# A nanobody against a pectinesterase inhibitor domain

A histidine on a loop stood out at the binding site of this target, a pectinesterase inhibitor domain-containing protein from Brassicales. Beside it ran helices bearing hydrophobic side chains and a pair of aspartates. The binder was a 124-residue nanobody, numbered sequentially rather than by an antibody scheme.

Target: MSSSITVSLIFFLLSLGSTSSLPSKRSGYVQNACSVTHYQNLCVQSLAPFSSVAKNSPSKWARAGVSVAISDNKDVLRSLLRMRRSAFGKRDRVALSDCRELLQDSLDNLHKSLAVLRTLRAGEFQEQMSDLATWLSTALTDKDTCLDGFEKTSAKSAMVRMIRRRVTTSMYMSSISLALLNKLAANGL

Starting nanobody: QVQLQESGGGLVQAGGSLRLSCAASGRTKSIFYMGWFRQAPGKEREFVATVDKYGGGTVYADFVKGRFTLSRDNAKNMVYLQMNSLKPEDTAVYYCGASSKFDDGITPGYYDYWGQGTQVTVSS

A model of the two together, with the target as the first chain:
């Protein structure tokens, strides 16, 4: 049952003879990477596919986080754009319009972030980390602002509940990305 | 500004239960994390449990081991800590904290607002 140092694993041994080397079995690469965020379960579920590539690299984990955040943001924005404004009360129509703009701004900031994460330079690193922190924080704040625009009494609307759920998950992906960035900044290039 | 008021502390025998409540008032819309910390005499304040504004990702300190349950009611601006299977080592002043920051939610230094604390004493 003992294992060797191959450790980026699926947590489970095969019972074929004695096996699994992805060893030591207490944390895999993705679990270690996600230890820095408040949203560990979402982080692990969303970023597990990147384990074999990112391993122990903070820069690769930050890129993975932002990439997944972009994909999710696009899906949420597409959903908001397909909603019919006539299905909403007057105040919530304004909130929907604001959310569409805020999620577009969030997406723009995530795209800028990914571009910089692909081109990290030792001589520019401190400035790059500062820009990235600003952009990822803005992406997060945009989604918080979107959610704040809906009436509290609209929580009974199935459409508004769906918006809140989707945008909240998207906000969490931005928060995960910011936590992974902060780990990169602390680690250095 | 945000004000926090704890209640529900007291004396209980080991194995017993208490429910702590924290009421937030003031500019509560800015609060992102609400949580509980505790401080035993001569020790530093330590994290117990926290939850974000949207109910996501409730996080507990490892020593909790399933004994405590945190819940948040945004309509009432309340957070509750149900503490079961209490042990003498749980004896401490329990503080409610609130943070407007998006950081990790578990580091005391990121919390902007604190209540006065409520004493929990667990006798053998």
């Amino acid at each position: 049952m003992s294992s060797s140092i191959t450790v980026s694993l699926i947590f489970f041994l095969l019972s074929l003879g004695s096996t699994s080397s992805l060893p030591s079995k207490r944390s895999g690469y993705v679990q270690n990477a996600c230890s820095v965020t408040h949203y560990q379960n979402l982080c692990v579920q969303s970023l597990a596919p990147f384990s074999s590539v990112a391993k122990n690299s903070p820069s690769k984990w930050a890129r993975a986080g932002v990439s997944v955040a972009i994909s999710d943001n696009k899906d949420v924005l597409r959903s908001l754009l397909r909603m019919r404004r006539s299905a909403f009360g007057k105040r919530d129509r304004v909130a929907l319009s604001d959310c569409r703009e805020l999620l577009q701004d969030s997406l723009d900031n995530l795209h800028k972030s990914l571009a910089v994460l692909r081109t990290l330079r030792a001589g520019e690193f401190q400035e790059q980390m500062s820009d990235l922190a600003t952009w990822l924080s803005t992406a997060l704040t945009d989604k918080d602002t979107c959610l704040d625009g809906f009436e509290k009494t609209s929580a009974k609307s199935a459409m508004v509940r769906m918006i809140r759920r989707r945008v909240t998950t998207s906000m969490y992906m931005s928060s995960i990305s910011l936590a992974l960035l902060n780990k990169l900044a602390a680690n250095g290039l | 500004q945000v004000q926090l008021q704890e209640s529900g502390g007291g004396l209980v025998q080991a194995g017993g239960s208490l429910r702590l409540s924290c009421a937030a008032s003031g500019r509560t819309k800015s609060i992102f994390y609400m949580g509980w910390f505790r401080q035993a005499p001569g020790k530093e304040r330590e994290f117990v449990a926290t939850v974000d504004k949207y109910g996501g990702g409730t996080v507990y300190a490892d020593f909790v081991k399933g004994r405590f349950t945190l819940s948040r009611d945004n309509a009432k601006n309340m957070v509750y800590l149900q503490m079961n299977s209490l042990k003498p080592e749980d004896t401490a002043v329990y503080y409610c904290g609130a943070s407007s920051k998006f950081d990790d939610g578990i580091t005391p230094g990121y919390y902007d607002y604190w209540g006065q604390g409520t004493q929990v004493t667990v006798s053998s």

All structures and binding effects here were computed and would need testing in the laboratory. Each mutant was made from, and compared with, the best design so far, called the baseline.

## Y54W

The binder's Tyr54, in CDR2, hydrogen-bonded to the target's Asp144 and lay against Leu147, Thr168 and Met171. The Y54W mutation was predicted to compromise affinity and was dropped. The mutant could not be placed reliably, but the missing hydroxyl and wider ring may have suited this spot poorly.

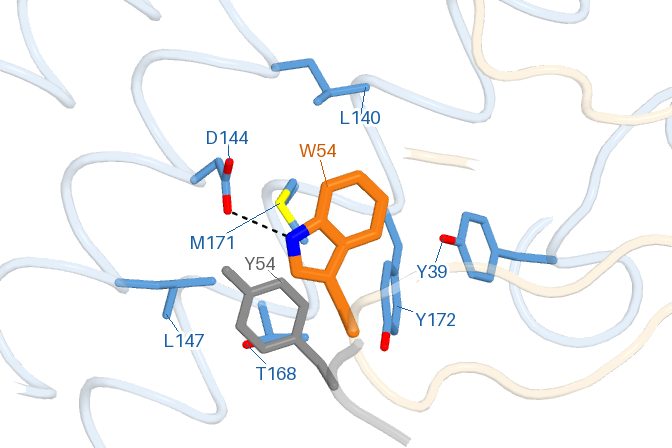
Y54W near the target's Asp144, Leu147, Thr168 and Met171, with the old side chain gray, the new one orange and target residues blue. Here and below, any dashes link polar atoms that lie close in one sampled model; some don't hold up in repeat predictions, and the text doesn't count them.

## F32L+Y33F

In the binder's CDR1, Phe32 rested on the target's Met171, and Tyr33 on the loop histidine, His38. The double mutant was likely a looser binder than the baseline, which stayed. No dependable pose emerged, and this mutant alone could not show which change was responsible.

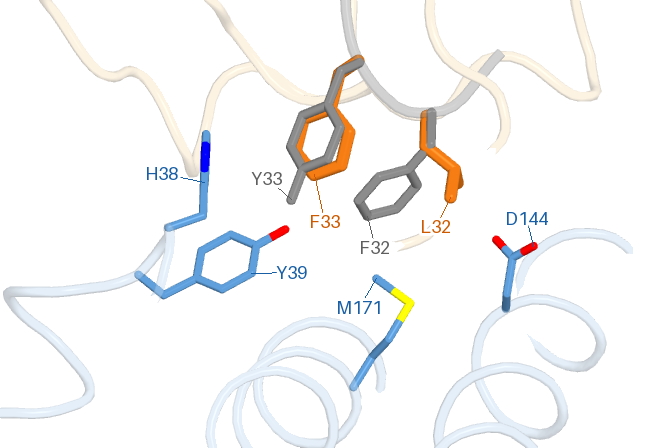
F32L+Y33F with the target's His38, Tyr39 and Met171.

## G57L

Gly57 of CDR2 made a backbone hydrogen bond to the target's His38. In the presence of G57L, predicted binding appeared diminished, so glycine was kept. The pose was uncertain. Glycine permits close approach and unusual backbone angles, and leucine may have interfered with either.

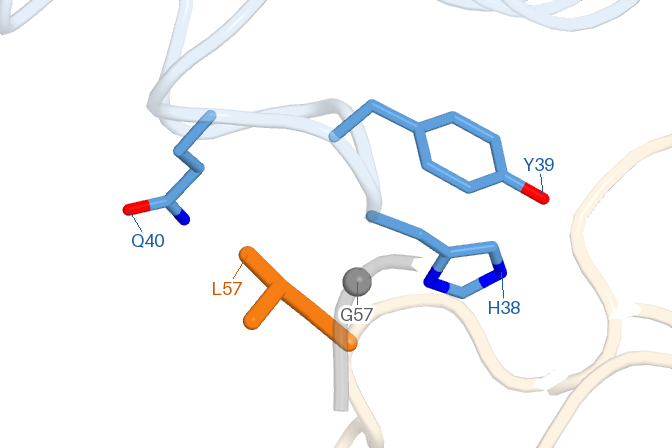
G57L beside the target's His38, Tyr39 and Gln40.

## V59F

The binder's Val59, also in CDR2, leaned against the target's His38. With V59F, the nanobody ranked below the baseline in predicted binding, and valine remained. No trustworthy structure resulted, though a phenyl ring may have been too large for the space.

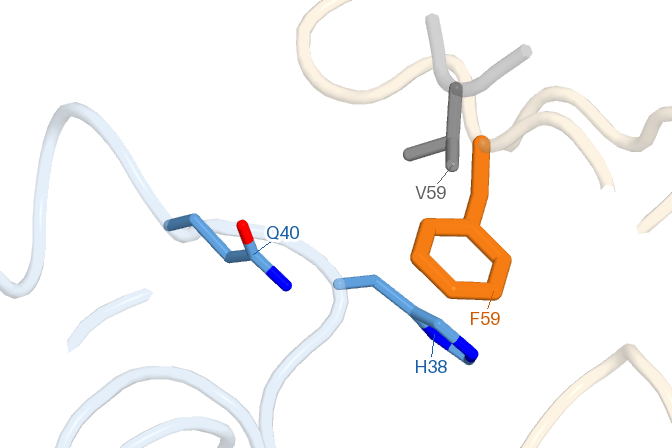
V59F near the target's His38 and Gln40.

## Y33F

This mutant changed only the binder's Tyr33, which lay against the target's His38. With Y33F installed, the nanobody was expected to be a superior binder, and it became the baseline.

Phe33 kept the same contact. The hydroxyl had made no hydrogen bond to the target, so removing it perhaps saved the cost of stripping water from a polar group. The result also pointed to F32L as the liability in the earlier pair.

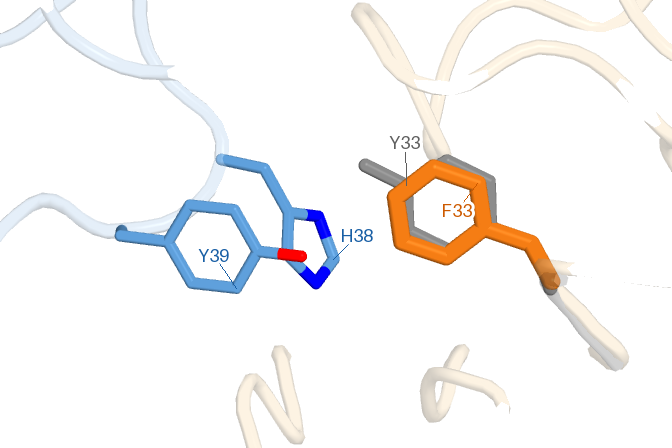
Y33F next to the target's His38 and Tyr39.

## D52Q+Y54W

The binder's Asp52, in CDR2, hydrogen-bonded to the target's Tyr39 and Tyr172, while Tyr54 still bonded to Asp144. Together, D52Q+Y54W severely compromised predicted affinity and were discarded.

The complex could not be modelled with confidence. Y54W had already been unfavorable alone, and a longer, neutral glutamine may also have been a poorer partner for the tyrosine hydroxyls.

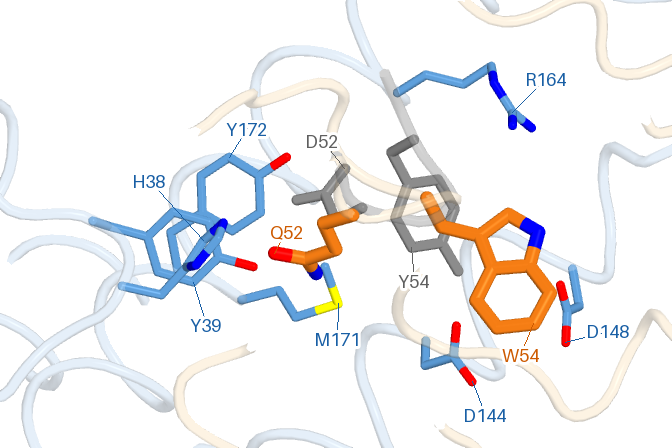
D52Q+Y54W with the target's Tyr39, Asp144, Met171 and Tyr172.

## Y54T

Here a small side chain replaced the binder's Tyr54, which spanned the target's Asp144, Leu147, Thr168 and Met171. The mutant was likely a far looser binder, and the baseline held. Its pose was unresolved, but threonine, despite its hydroxyl, was probably too short to reach these partners.

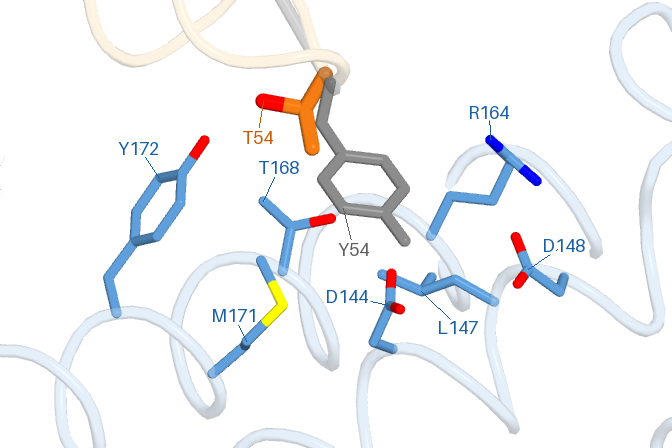
Y54T facing the target's Asp144, Leu147, Thr168 and Met171.

## D104T+G105N

In the baseline's CDR3, Asp104 had no consistent contact with the target, and Gly105 only grazed His38. In the presence of D104T+G105N, modelled binding appeared enhanced, and both changes were carried forward.

Thr104 likewise found no stable partner, and Asn105 just brushed His38, so the contacts did not explain the gain. Neither change could be credited separately.

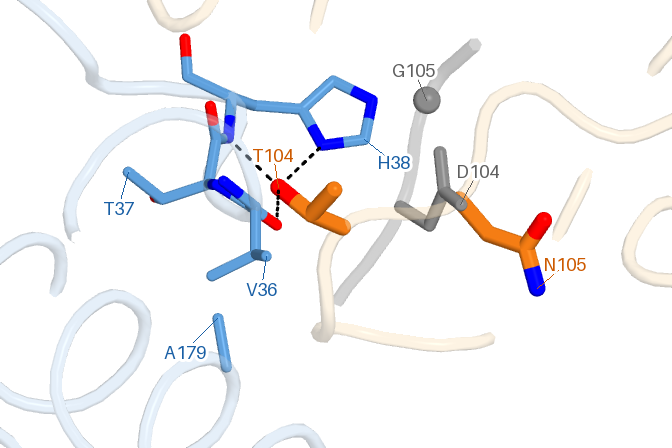
D104T+G105N near the target's Val36, Thr37, His38 and Ala179.

## F33M+Y54D

The binder's Phe33 sat against the target's His38, and Tyr54 bonded to Asp144 while touching Leu147 and Met171. With F33M+Y54D, the nanobody ranked far below the baseline in predicted binding, and neither change was kept.

There was no reliable pose. An aspartate could have been repelled by the target's Asp144 and Asp148, and methionine lacked a flat face for His38, but these effects could not be separated.

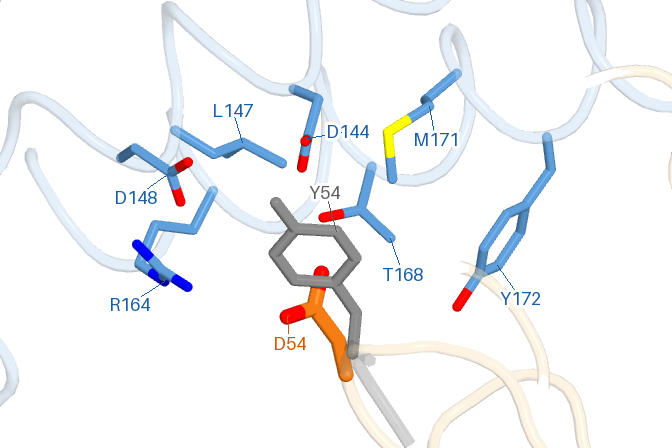
Y54D near the target's Asp144, Leu147 and Asp148.

## Y54R+F102D

The binder's Tyr54 still met the target's Asp144, Leu147 and Met171. Phe102, in CDR3, covered the target's Leu140 and made a backbone hydrogen bond to Ser175. With Y54R+F102D installed, the nanobody was predicted to be a far superior binder and became the baseline.

Arg54 formed salt bridges with Asp144 and Asp148 while keeping contact with Leu147, and Asp102 hydrogen-bonded to the target's Ser137. The pose shifted, bringing the binder's Phe33 against Tyr39, Thr50 against His38 and Lys101 against Leu140. The binder's Lys53 lost its salt bridges to the aspartates, and Asp52 no longer pressed against Tyr172.

Arginine plausibly offered what tryptophan, threonine and aspartate had not: a long reach ending in a positive charge. Still, the gain belonged to the pair and the rearranged interface.

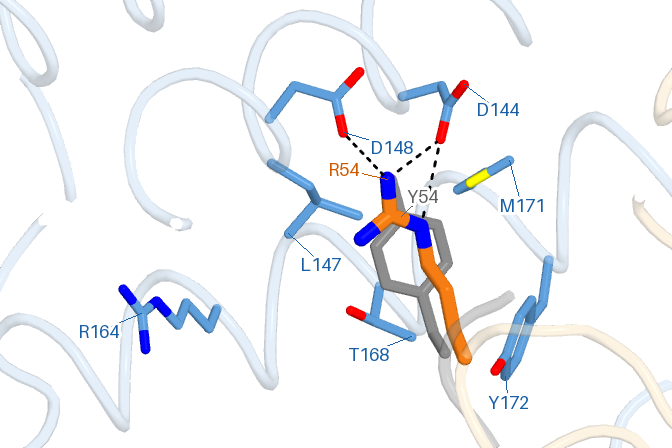
Y54R beside the target's Asp144, Leu147 and Asp148.

## F33W+R54Q

The binder's Phe33 now touched the target's His38 and Tyr39, and Arg54 engaged Asp144, Asp148 and Leu147. The F33W+R54Q mutations sharply reduced computed affinity and were set aside.

No convincing pose was found. Glutamine could not form salt bridges, and tryptophan may have crowded the target's loop. Either or both could have contributed.

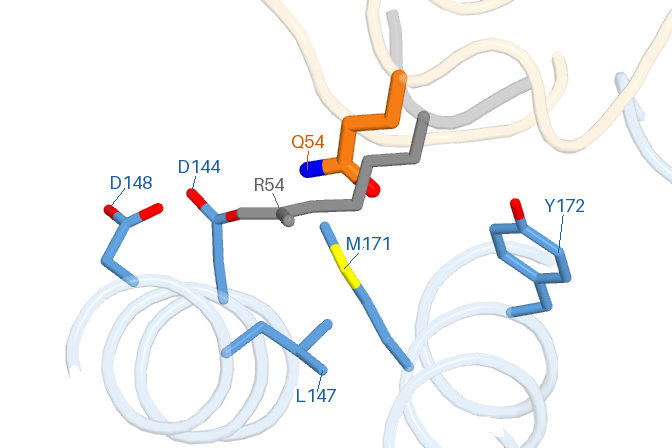
R54Q with the target's Asp144, Leu147 and Asp148.

## T104L

In the shifted pose, the binder's Thr104 nestled against the target's Ser175, Leu178 and Ala179 and hydrogen-bonded to the Ala179 backbone. The T104L mutant was likely much looser than the baseline, so threonine stayed.

Its placement was uncertain. Leucine has no hydroxyl and more bulk, which probably mattered now that this position lay close to a helix.

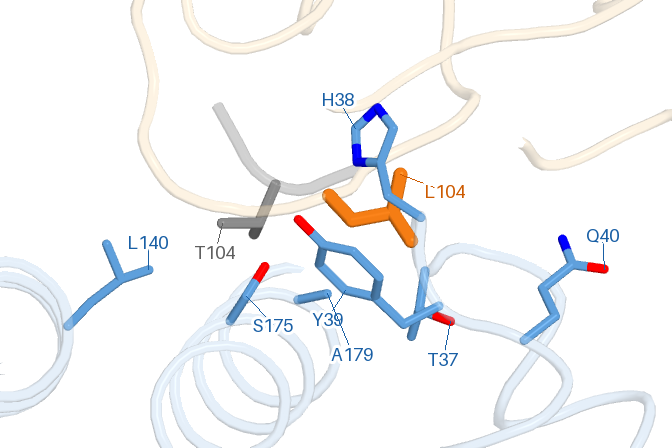
T104L near the target's Ser175 and Ala179.

## Y111F

Tyr111 of CDR3 lay against the target's His38 and hydrogen-bonded to it. In the presence of Y111F, binding was predicted to improve, and the mutant became the baseline.

Phe111 made only glancing contact with His38, so the contacts offered no clear explanation. The lost hydrogen bond may not have repaid the cost of burying the hydroxyl.

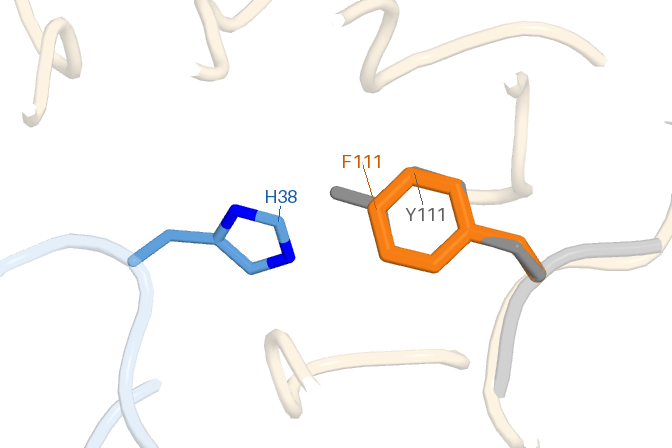
Y111F beside the target's His38.

## I106S

The binder's Ile106, in CDR3, pressed against the target's Val36 and His38, and its backbone hydrogen-bonded to that of Val36. With I106S, the nanobody fell far below the baseline in expected binding, and isoleucine was retained.

The mutant adopted a different pose, in which Ser106 had no lasting target contact. The hydrophobic side chain had probably held the two backbones together.

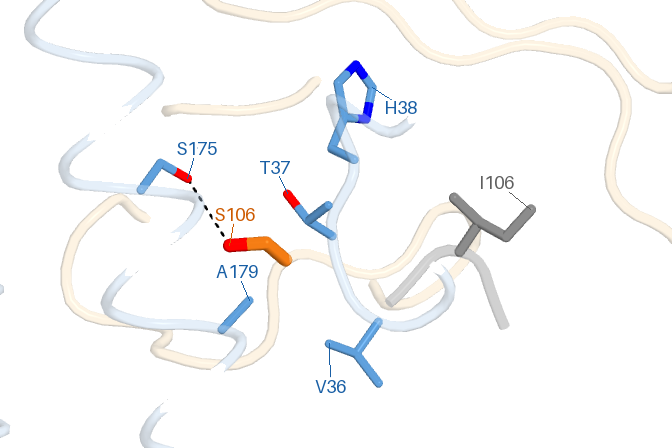
I106S with the target's Val36, Thr37 and His38.

## G57N+D102A

The binder's Gly57 now only skimmed the target's His38, Tyr39 and Tyr172, while Asp102 hydrogen-bonded to Ser137. With G57N+D102A installed, the nanobody was expected to be a markedly inferior binder, and the baseline stood.

Asn57 touched Tyr39 and hydrogen-bonded to Tyr172 and, through its backbone, to His38. Ala102 met Leu140 and made a backbone hydrogen bond to Ser175, as Phe102 once had. The pose shifted: the binder's Phe32 reached Leu140, Asp103 reached Leu178, and Lys53 regained its salt bridge to Asp144. Meanwhile, its Thr50, Val59 and Lys101 lost contact with His38, Gln40 and Leu140, respectively.

The new contacts apparently did not make up for leaving the baseline's arrangement, though neither change could be blamed individually.

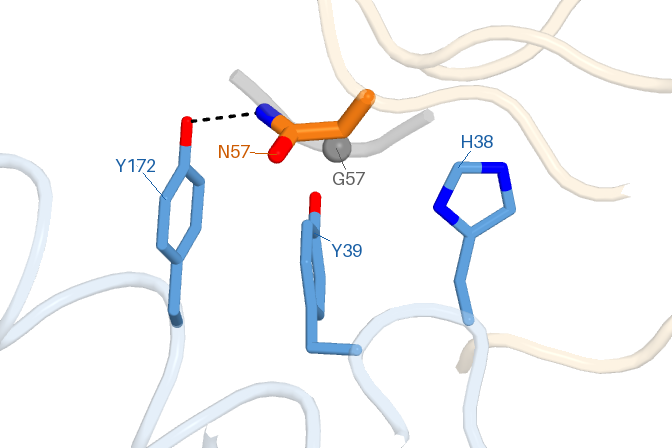
G57N near the target's His38, Tyr39 and Tyr172.

## The resulting design

The best design carried Y33F+Y54R+F102D+D104T+G105N+Y111F. Its predicted binding was far better than that of the starting nanobody, and its interface was modelled with confidence.

Final nanobody: QVQLQESGGGLVQAGGSLRLSCAASGRTKSIFFMGWFRQAPGKEREFVATVDKRGGGTVYADFVKGRFTLSRDNAKNMVYLQMNSLKPEDTAVYYCGASSKDDTNITPGYFDYWGQGTQVTVSS

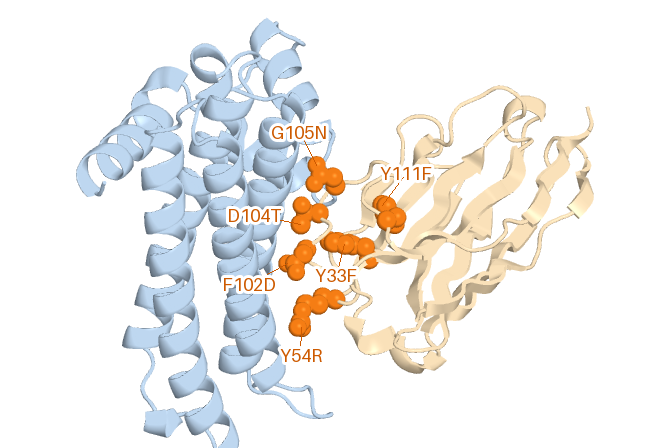
The final complex, with the target pale blue, the binder pale orange and the changed side chains as orange spheres.

## What this target wants from a binder

Around the target's Val36, His38 and Tyr39, the predictions favored nonpolar side chains: the binder's Phe33, Val59 and Ile106, with Phe111 at the margin. The binder's Thr50 supplied a hydrogen bond to His38, and Asp52 bonded to Tyr39 and Tyr172.

On the helices, they favored a long, positive side chain at binder position 54, facing Asp144 and Asp148. Arg54 arrived together with Asp102, which bonded to Ser137. The binder's Phe32 covered Met171, and Lys101 lay along Leu140, Thr141 and Asp144. Its small, polar Thr104 and Asn105 hydrogen-bonded to Asn182 and the Ala179 backbone, with Tyr110 also resting on Asn182.

The predictions argued against added bulk at binder positions 57, 59 and 104, leucine at 32, tryptophan or a short side chain at 54, and serine at 106. They also gave no reason to preserve every hydrogen bond, since phenylalanine outranked tyrosine at 111 despite giving one up.